# Side-chain swaps in a minibinder against a Streptococcus addiction module toxin

Target sequence: MRLEEYEIALARVVFHDKSGSKIRPILVIRHSDNAVFALSVTSQYQSKSVSIRQKYFRILDWVEAGLKKPSWVDTITVLKFRANTLKDLRVIGELTQRDKIRFVKFYKEAFKEKDS

Starting binder: NYIYEIENGKELSEEEAKKYILEMAYRQIIKNYEELLKRVKSLKVSEEIKEKVKELDYYMFVFKNGKLSLKEKEKVLDIALDLMEQIVELLEKQ

Predicted structure:
């Protein structure tokens, strides 16, 4: 199975201590032969601090993207999935063209502060 | 909510994450431009859209072929991304 950038997939997340697992949506940001890199997608925005919320990208067209609730991309944490676990991912959609453009603008803005 | 750990998979360090995000951003600007051009070619579009596509083509050409400093490259890409967003908004309205 091949995952594409901007695709939204369901992934089973296992806690580090293996105490439990839950299925969560993720946004694919890169893939290679060995790995997929992704960001968490969440509907839990209002409970976050102001500084954390500034790092959450709002998906405007969440219905068209395959999501069932208003959703944000958590850009703070990048997740890595090994190739041998890719069969456990289920693609449910993809960002719309306008959200792809908005996403790149969001990330580019986030890096401006580090330019000297 | 949760930190992923799938067989040898872990959260990346902040430094690693920024590297992959930046690489994605540059790759995706070109991909987004190409996808937008394909959409424009498949539709009957207003003169306003045609004019903005001409402007976008210029800035993407400068980005791809110009001898730009990093700061200049950032400015050109900001303009290009704004134009792409404006074109998509106009396409949704027609």

The target was an addiction module toxin from Streptococcus, or possibly one domain of it. The site included a lysine-rich helical stretch from target Gln97 to Lys112, along with the strand residues Tyr6, Ile29, Arg30 and Phe37. The 94-residue binder met this surface with helix 1, helix 3 and its N-terminal loop. All structures and binding outcomes here were computed rather than measured. Each mutant was made from the running best, initially the starting binder, and compared with it.

## The N-terminal loop and the charged helix faces

The first swap was Glu5Thr, in the binder's loop, where the glutamate had rested against target His16 and hydrogen-bonded to it. Predicted binding hardly changed, and the starting binder remained the running best. Threonine only grazed target Val13 and Leu79, which suggested that the histidine contact had contributed little.

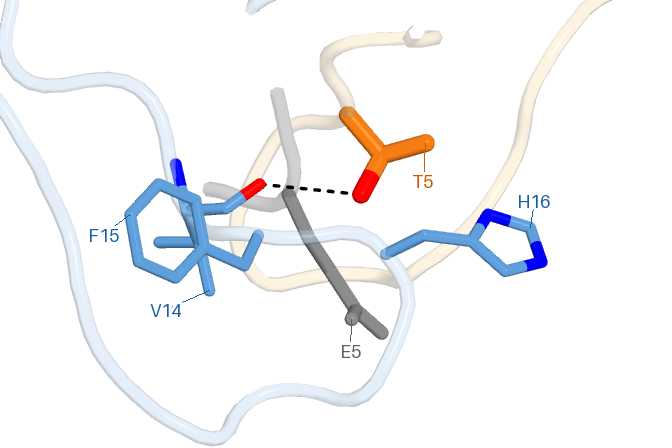
Glu5Thr near target Val14, Phe15 and His16, with the old side chain in gray, the new one in orange and target residues in blue. Dashes in these pictures mark polar contacts in a single prediction; the text follows the consensus of the predictions, so the two can differ.

Arg27Gln and Val88Asn came together. On helix 1, binder Arg27 had formed a salt bridge with target Glu5 while lying near the like charge of target Arg30; on helix 3, Val88 had leaned on target Gln97 and Arg98. The modelled interface was plausibly far less stable, and the pair was dropped. No reliable bound arrangement emerged, so contacts could not explain the loss or assign it to either swap.

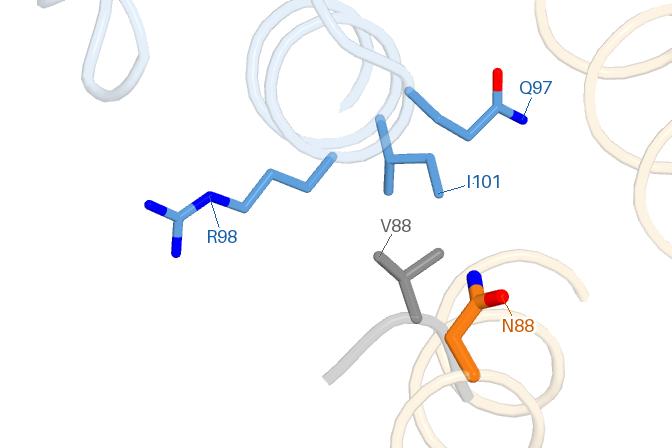
Val88Asn with target Gln97, Arg98 and Ile101.

Next came Ile6Asn with Glu74Asp. The loop isoleucine had brushed target Phe81, and the helix 3 glutamate had made a backbone hydrogen bond to target Lys108. The predicted call was enhanced binding, and this mutant became the running best. Binder Asn6 scarcely reached target Leu79, whereas Asp74 kept the hydrogen bond and added salt bridges to target Lys108 and Lys112. The binder also shifted, letting its Gln28 bond to the backbone of target Ile29. The shorter acid may have met the lysines better, although neither swap was tested alone.

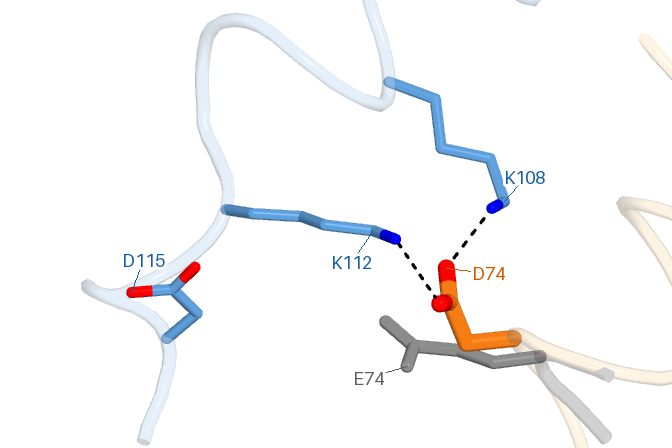
Glu74Asp with target Lys108, Lys112 and Asp115.

Glu85Asp shortened another helix 3 acid, which had lain against target Lys105 in a salt bridge. Predicted binding went down, so glutamate stayed. Aspartate kept both the packing and the bridge, but the binder moved, parting its Gln28 from target Val104 and its Asn32 from target Lys100. Holding the lysine with a shorter side chain may have pulled helix 1 out of place.

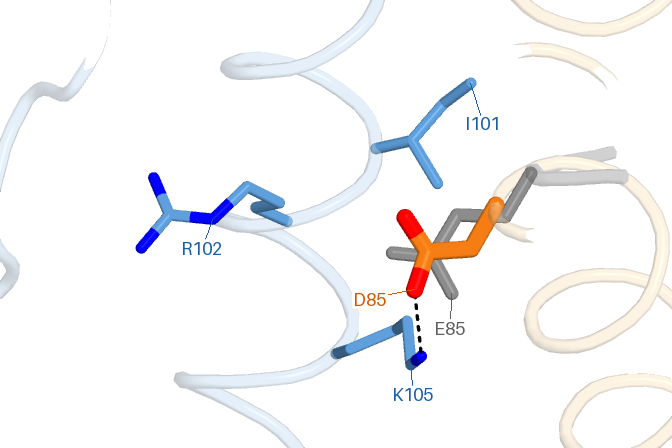
Glu85Asp with target Ile101, Arg102 and Lys105.

Arg39Trp replaced a helix 1 arginine that had hydrogen-bonded to target Gln97. Once it was made, the modelled interaction was badly undermined, and the swap was discarded. Tryptophan found no lasting partner, and binder Val88 also lost touch with target Gln97. A rigid ring apparently could not replace arginine's long, polar reach.

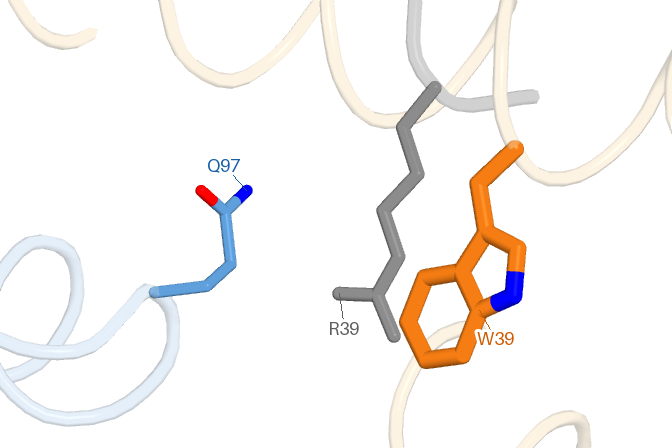
Arg39Trp with target Gln97.

Asp74Ile removed the binder acid that had paired with target Lys108 and Lys112. It hurt predicted binding greatly, and aspartate was kept. Isoleucine made no consistent contact, and the binder settled differently, with its Ile21 leaving target Phe111. Losing the negative charge beside those lysines was the likely cause.

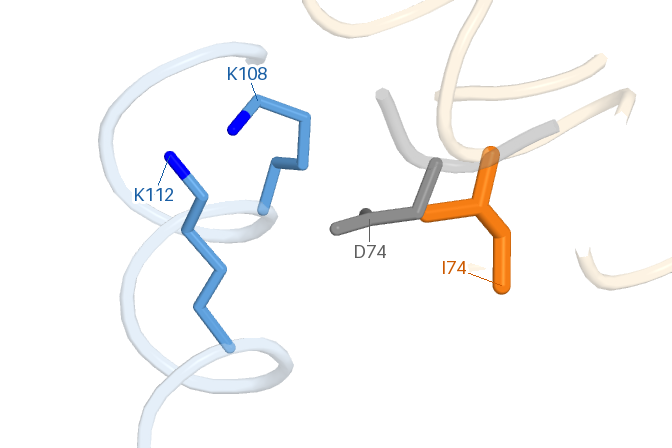
Asp74Ile with target Lys108 and Lys112.

## Helix 1 and the loop leading into it

Gln28Ala trimmed a helix 1 residue that had touched target Tyr6 and Val104 and hydrogen-bonded to the backbone of target Ile29. The computed interface was plausibly less stable, and the running best stood. Alanine reached only Tyr6, while binder Asn32 lost its bond to the backbone of target Lys100. A methyl group probably offered too little reach and polarity.

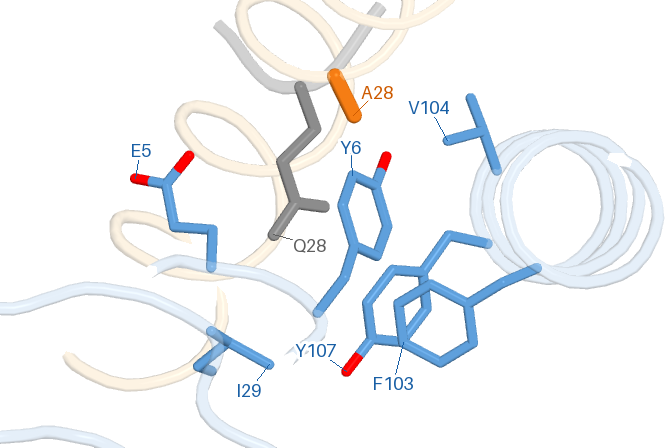
Gln28Ala among target Glu5, Tyr6, Ile29, Phe103, Val104 and Tyr107.

Arg39Lys kept the positive charge at the binder position that had bonded to target Gln97. The predicted call was sharply reduced binding, so arginine stayed. Lysine only skimmed Gln97, binder Val88 again lost that residue, and binder Gln28 let go of target Ile29 and Val104. Taken with the tryptophan result, this pointed to arginine's length and hydrogen-bonding guanidinium group, since charge alone did not suffice.

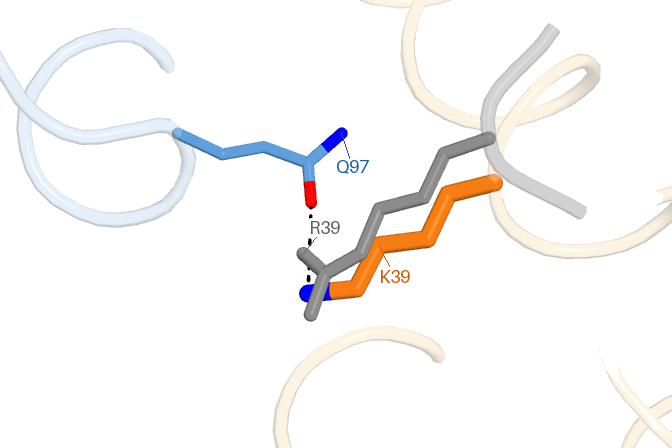
Arg39Lys with target Gln97.

Gln28Ile put a branched hydrocarbon where the binder's glutamine had met target Tyr6, Val104 and the Ile29 backbone. Expected binding fell, and the swap was set aside. Isoleucine preserved the packing against Tyr6 and Val104 but could not supply the hydrogen bond. Alanine had lacked it too, so the amide seemed to matter beyond filling space.

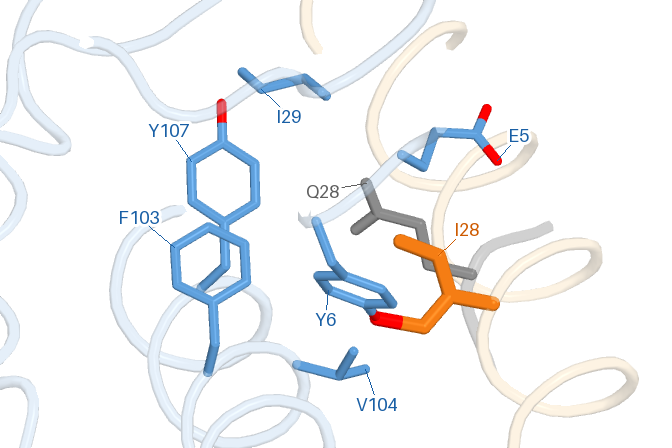
Gln28Ile among target Glu5, Tyr6, Ile29, Phe103, Val104 and Tyr107.

Leu12Val shortened a binder loop residue that had made only glancing contact with target Val78. With it in place, the predicted interaction was weakened, and leucine was retained. Valine lay against target Phe37, but the binder shifted and its Gln28 lost target Ile29 and Val104. The new loop contact may have come at the expense of helix 1.

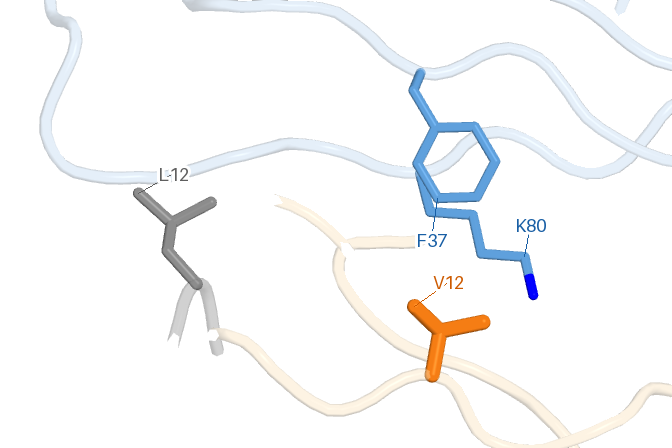
Leu12Val near target Phe37 and Lys80, with the old binder laid onto the new pose.

Met24Tyr changed a helix 1 residue that had sat against target Ile29 and Tyr107. It helped predicted binding and was carried into the running best. Tyrosine kept those contacts and hydrogen-bonded to the Ile29 backbone, taking over from binder Gln28. That glutamine now bonded to target Glu5, which also gained a salt bridge from binder Lys31. A ring bearing a hydrogen-bond donor seemed well suited to a hydrophobic patch with accessible backbone.

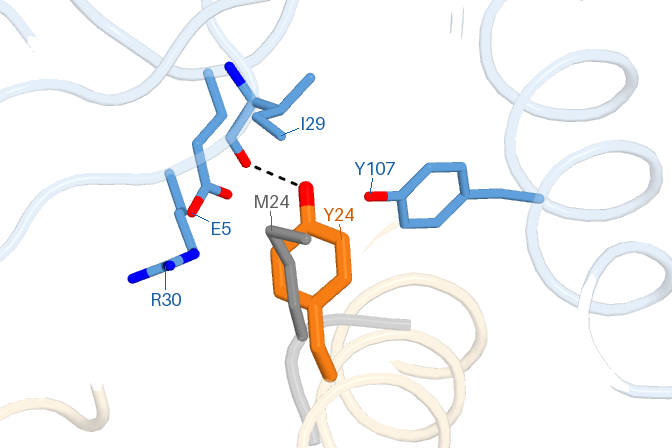
Met24Tyr with target Glu5, Ile29, Arg30 and Tyr107.

## The binding faces of helices 1 and 3

Gln28Arg was paired with Leu81Trp. Binder Gln28 had hydrogen-bonded to target Glu5 and Tyr6 and touched target Val104, while Leu81 on helix 3 had rested on target Lys105. The predicted interface was plausibly much less stable, and neither swap was kept. The binder could not be placed with confidence. Either larger side chain might have crowded the interface, but their effects could not be separated.

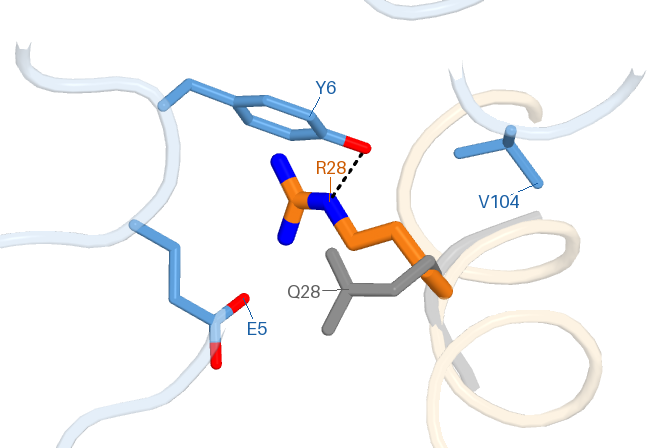
Gln28Arg with target Glu5, Tyr6 and Val104.

Tyr24Trp enlarged the binder ring that had contacted target Ile29 and Tyr107. The predicted call was essentially no change in binding, so tyrosine stayed. Tryptophan kept the bond to the Ile29 backbone and spread onto target Arg30 and Phe103, while binder Glu85 lost its salt bridge to target Lys105. Either aromatic donor appeared to serve, with no net gain from the larger one.

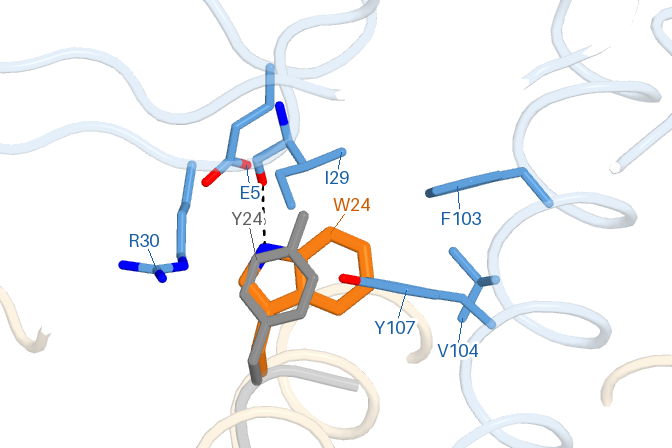
Tyr24Trp among target Glu5, Ile29, Arg30, Phe103, Val104 and Tyr107.

Val88Glu placed a charge where the helix 3 valine had nestled against target Gln97 and Arg98. Computed binding went down steeply, and the swap was rejected. There was no dependable complex from which to read contacts. Despite the nearby arginine, this spot may have needed a compact nonpolar side chain, a reading consistent with the earlier mutant containing Val88Asn.

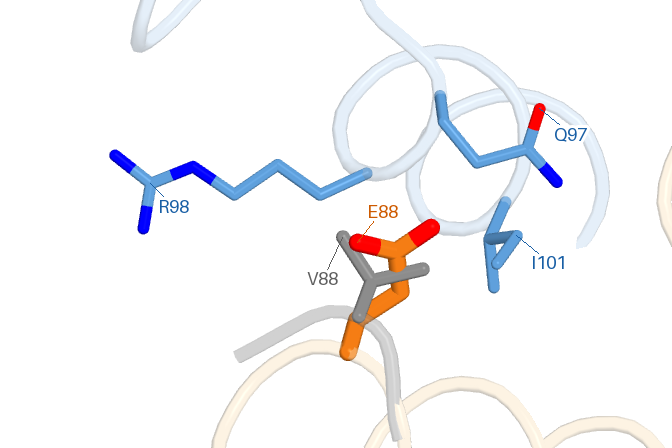
Val88Glu with target Gln97, Arg98 and Ile101.

Tyr20Phe and Asp82Glu altered a helix 1 ring that had lain on target Arg30 and a helix 3 acid that had paired with target Lys105. Once both were made, the modelled interaction was about as strong as in the running best, which was retained. Both contacts survived, suggesting that neither the hydroxyl nor the exact length of this acid was critical.

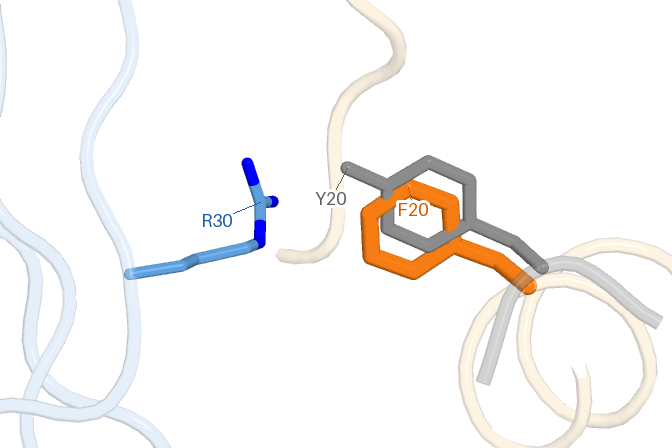
Tyr20Phe with target Arg30.

Tyr24Met and Asp74Glu restored starting residues in the binder, where tyrosine had engaged target Ile29 and Tyr107 and aspartate had bridged target Lys108 and Lys112. The pair hurt predicted binding severely and was dropped. Methionine touched target Ile29 and Phe103 without the backbone hydrogen bond, and glutamate held Lys108 but not Lys112. Both losses may have contributed. Binder Asn6 was still present and did not make up for them.

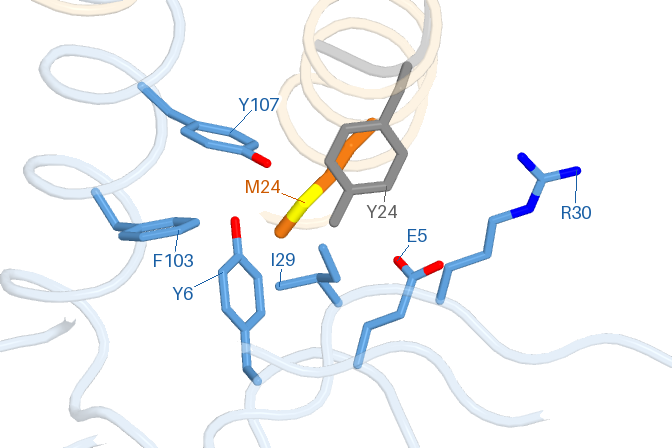
Tyr24Met among target Glu5, Tyr6, Ile29, Arg30, Phe103 and Tyr107.

Tyr24Ile alone removed the binder ring that had bonded to the target Ile29 backbone and leaned on target Tyr107. The modelled interface was plausibly less stable, so tyrosine remained. Isoleucine packed against target Ile29 and Arg30 with no hydrogen bond, and binder Gln28 and Lys31 lost their polar links to target Glu5. As with methionine, hydrophobic contact alone seemed to offer less than an aromatic donor.

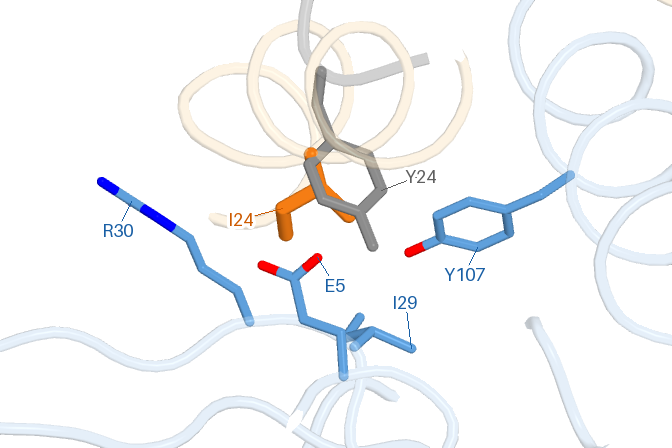
Tyr24Ile with target Glu5, Ile29, Arg30 and Tyr107.

## Around target Phe111, Arg30 and Gln97

Ile21Ser put a small polar residue on helix 1, where isoleucine had touched target Tyr107 and Phe111. Predicted binding went up, and the mutant became the running best. Serine kept only Phe111, but the binder shifted and its N-terminal loop engaged: Tyr2 met target Phe111, Ile3 met target Arg30, and Glu5 met target Phe37. The gain was probably indirect, with less bulk allowing the loop to settle onto the target.

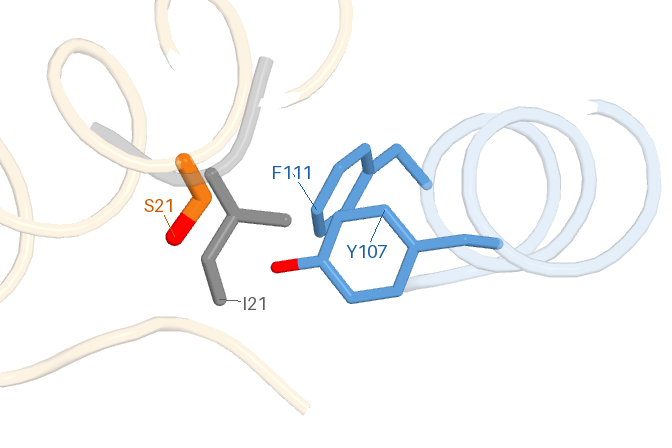
Ile21Ser with target Tyr107 and Phe111.

Ile3Val came with Val88Phe. The loop isoleucine had rested on target Arg30, and the helix 3 valine on target Gln97 and Arg98. With both swaps made, the predicted interaction was greatly undermined, and they were discarded. Binder Val3 had no stable contact, while Phe88 kept valine's partners. A loosened loop or excess bulk on helix 3 could have been responsible, but the contacts did not settle which.

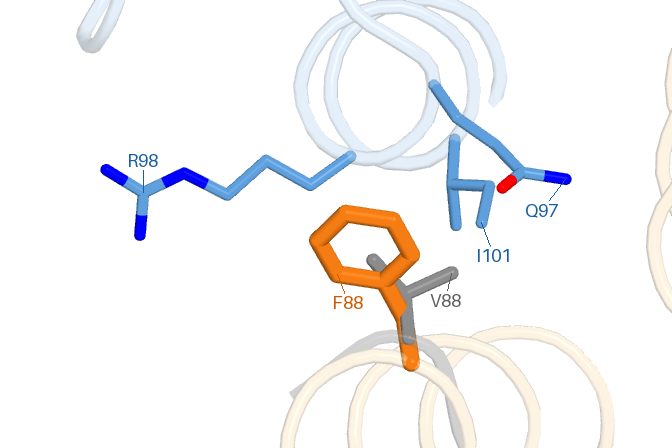
Val88Phe with target Gln97, Arg98 and Ile101.

## The whole interface

The best design overall carried Ile6Asn, Ile21Ser, Met24Tyr and Glu74Asp. Its interface was modelled with confidence, and it was predicted to bind far better than the starting binder.

Final binder: NYIYENENGKELSEEEAKKYSLEYAYRQIIKNYEELLKRVKSLKVSEEIKEKVKELDYYMFVFKNGKLSLKEKDKVLDIALDLMEQIVELLEKQ

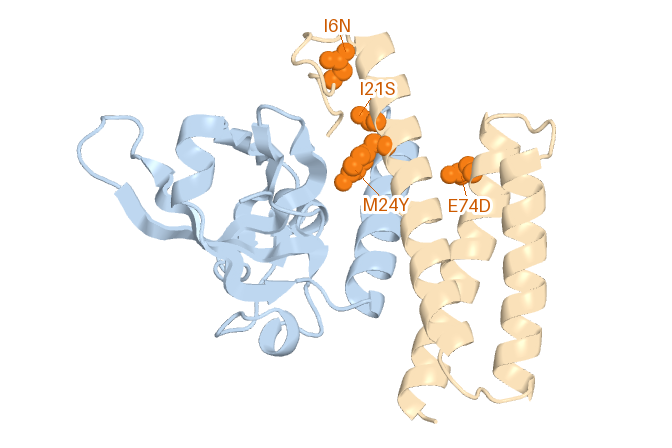
The whole final complex, with the target in pale blue, the binder in pale orange and side chains that differ from the start as orange spheres.

On binder helix 1, the predictions favored an aromatic hydrogen-bond donor at position 24, tyrosine or tryptophan, to cover target Ile29 and Tyr107 and bond to the Ile29 backbone. They also favored glutamine at 28 for target Glu5, Tyr6 and Val104, and arginine at 39 for target Gln97. Serine was preferred to isoleucine at 21, perhaps because it let the N-terminal loop join the interface.

On binder helix 3, they favored acids facing the target's lysines, notably aspartate at 74 for Lys108 and Lys112 and glutamate at 85 for Lys105, so the preferred length depended on the position. Valine was the safest residue at 88, although only glutamate was tested there alone.

The changes to avoid in the binder, by these predictions, were aliphatic side chains at 24, 28 or 74, lysine or tryptophan at 39, a shorter acid at 85, an acid at 88, and valine at 12.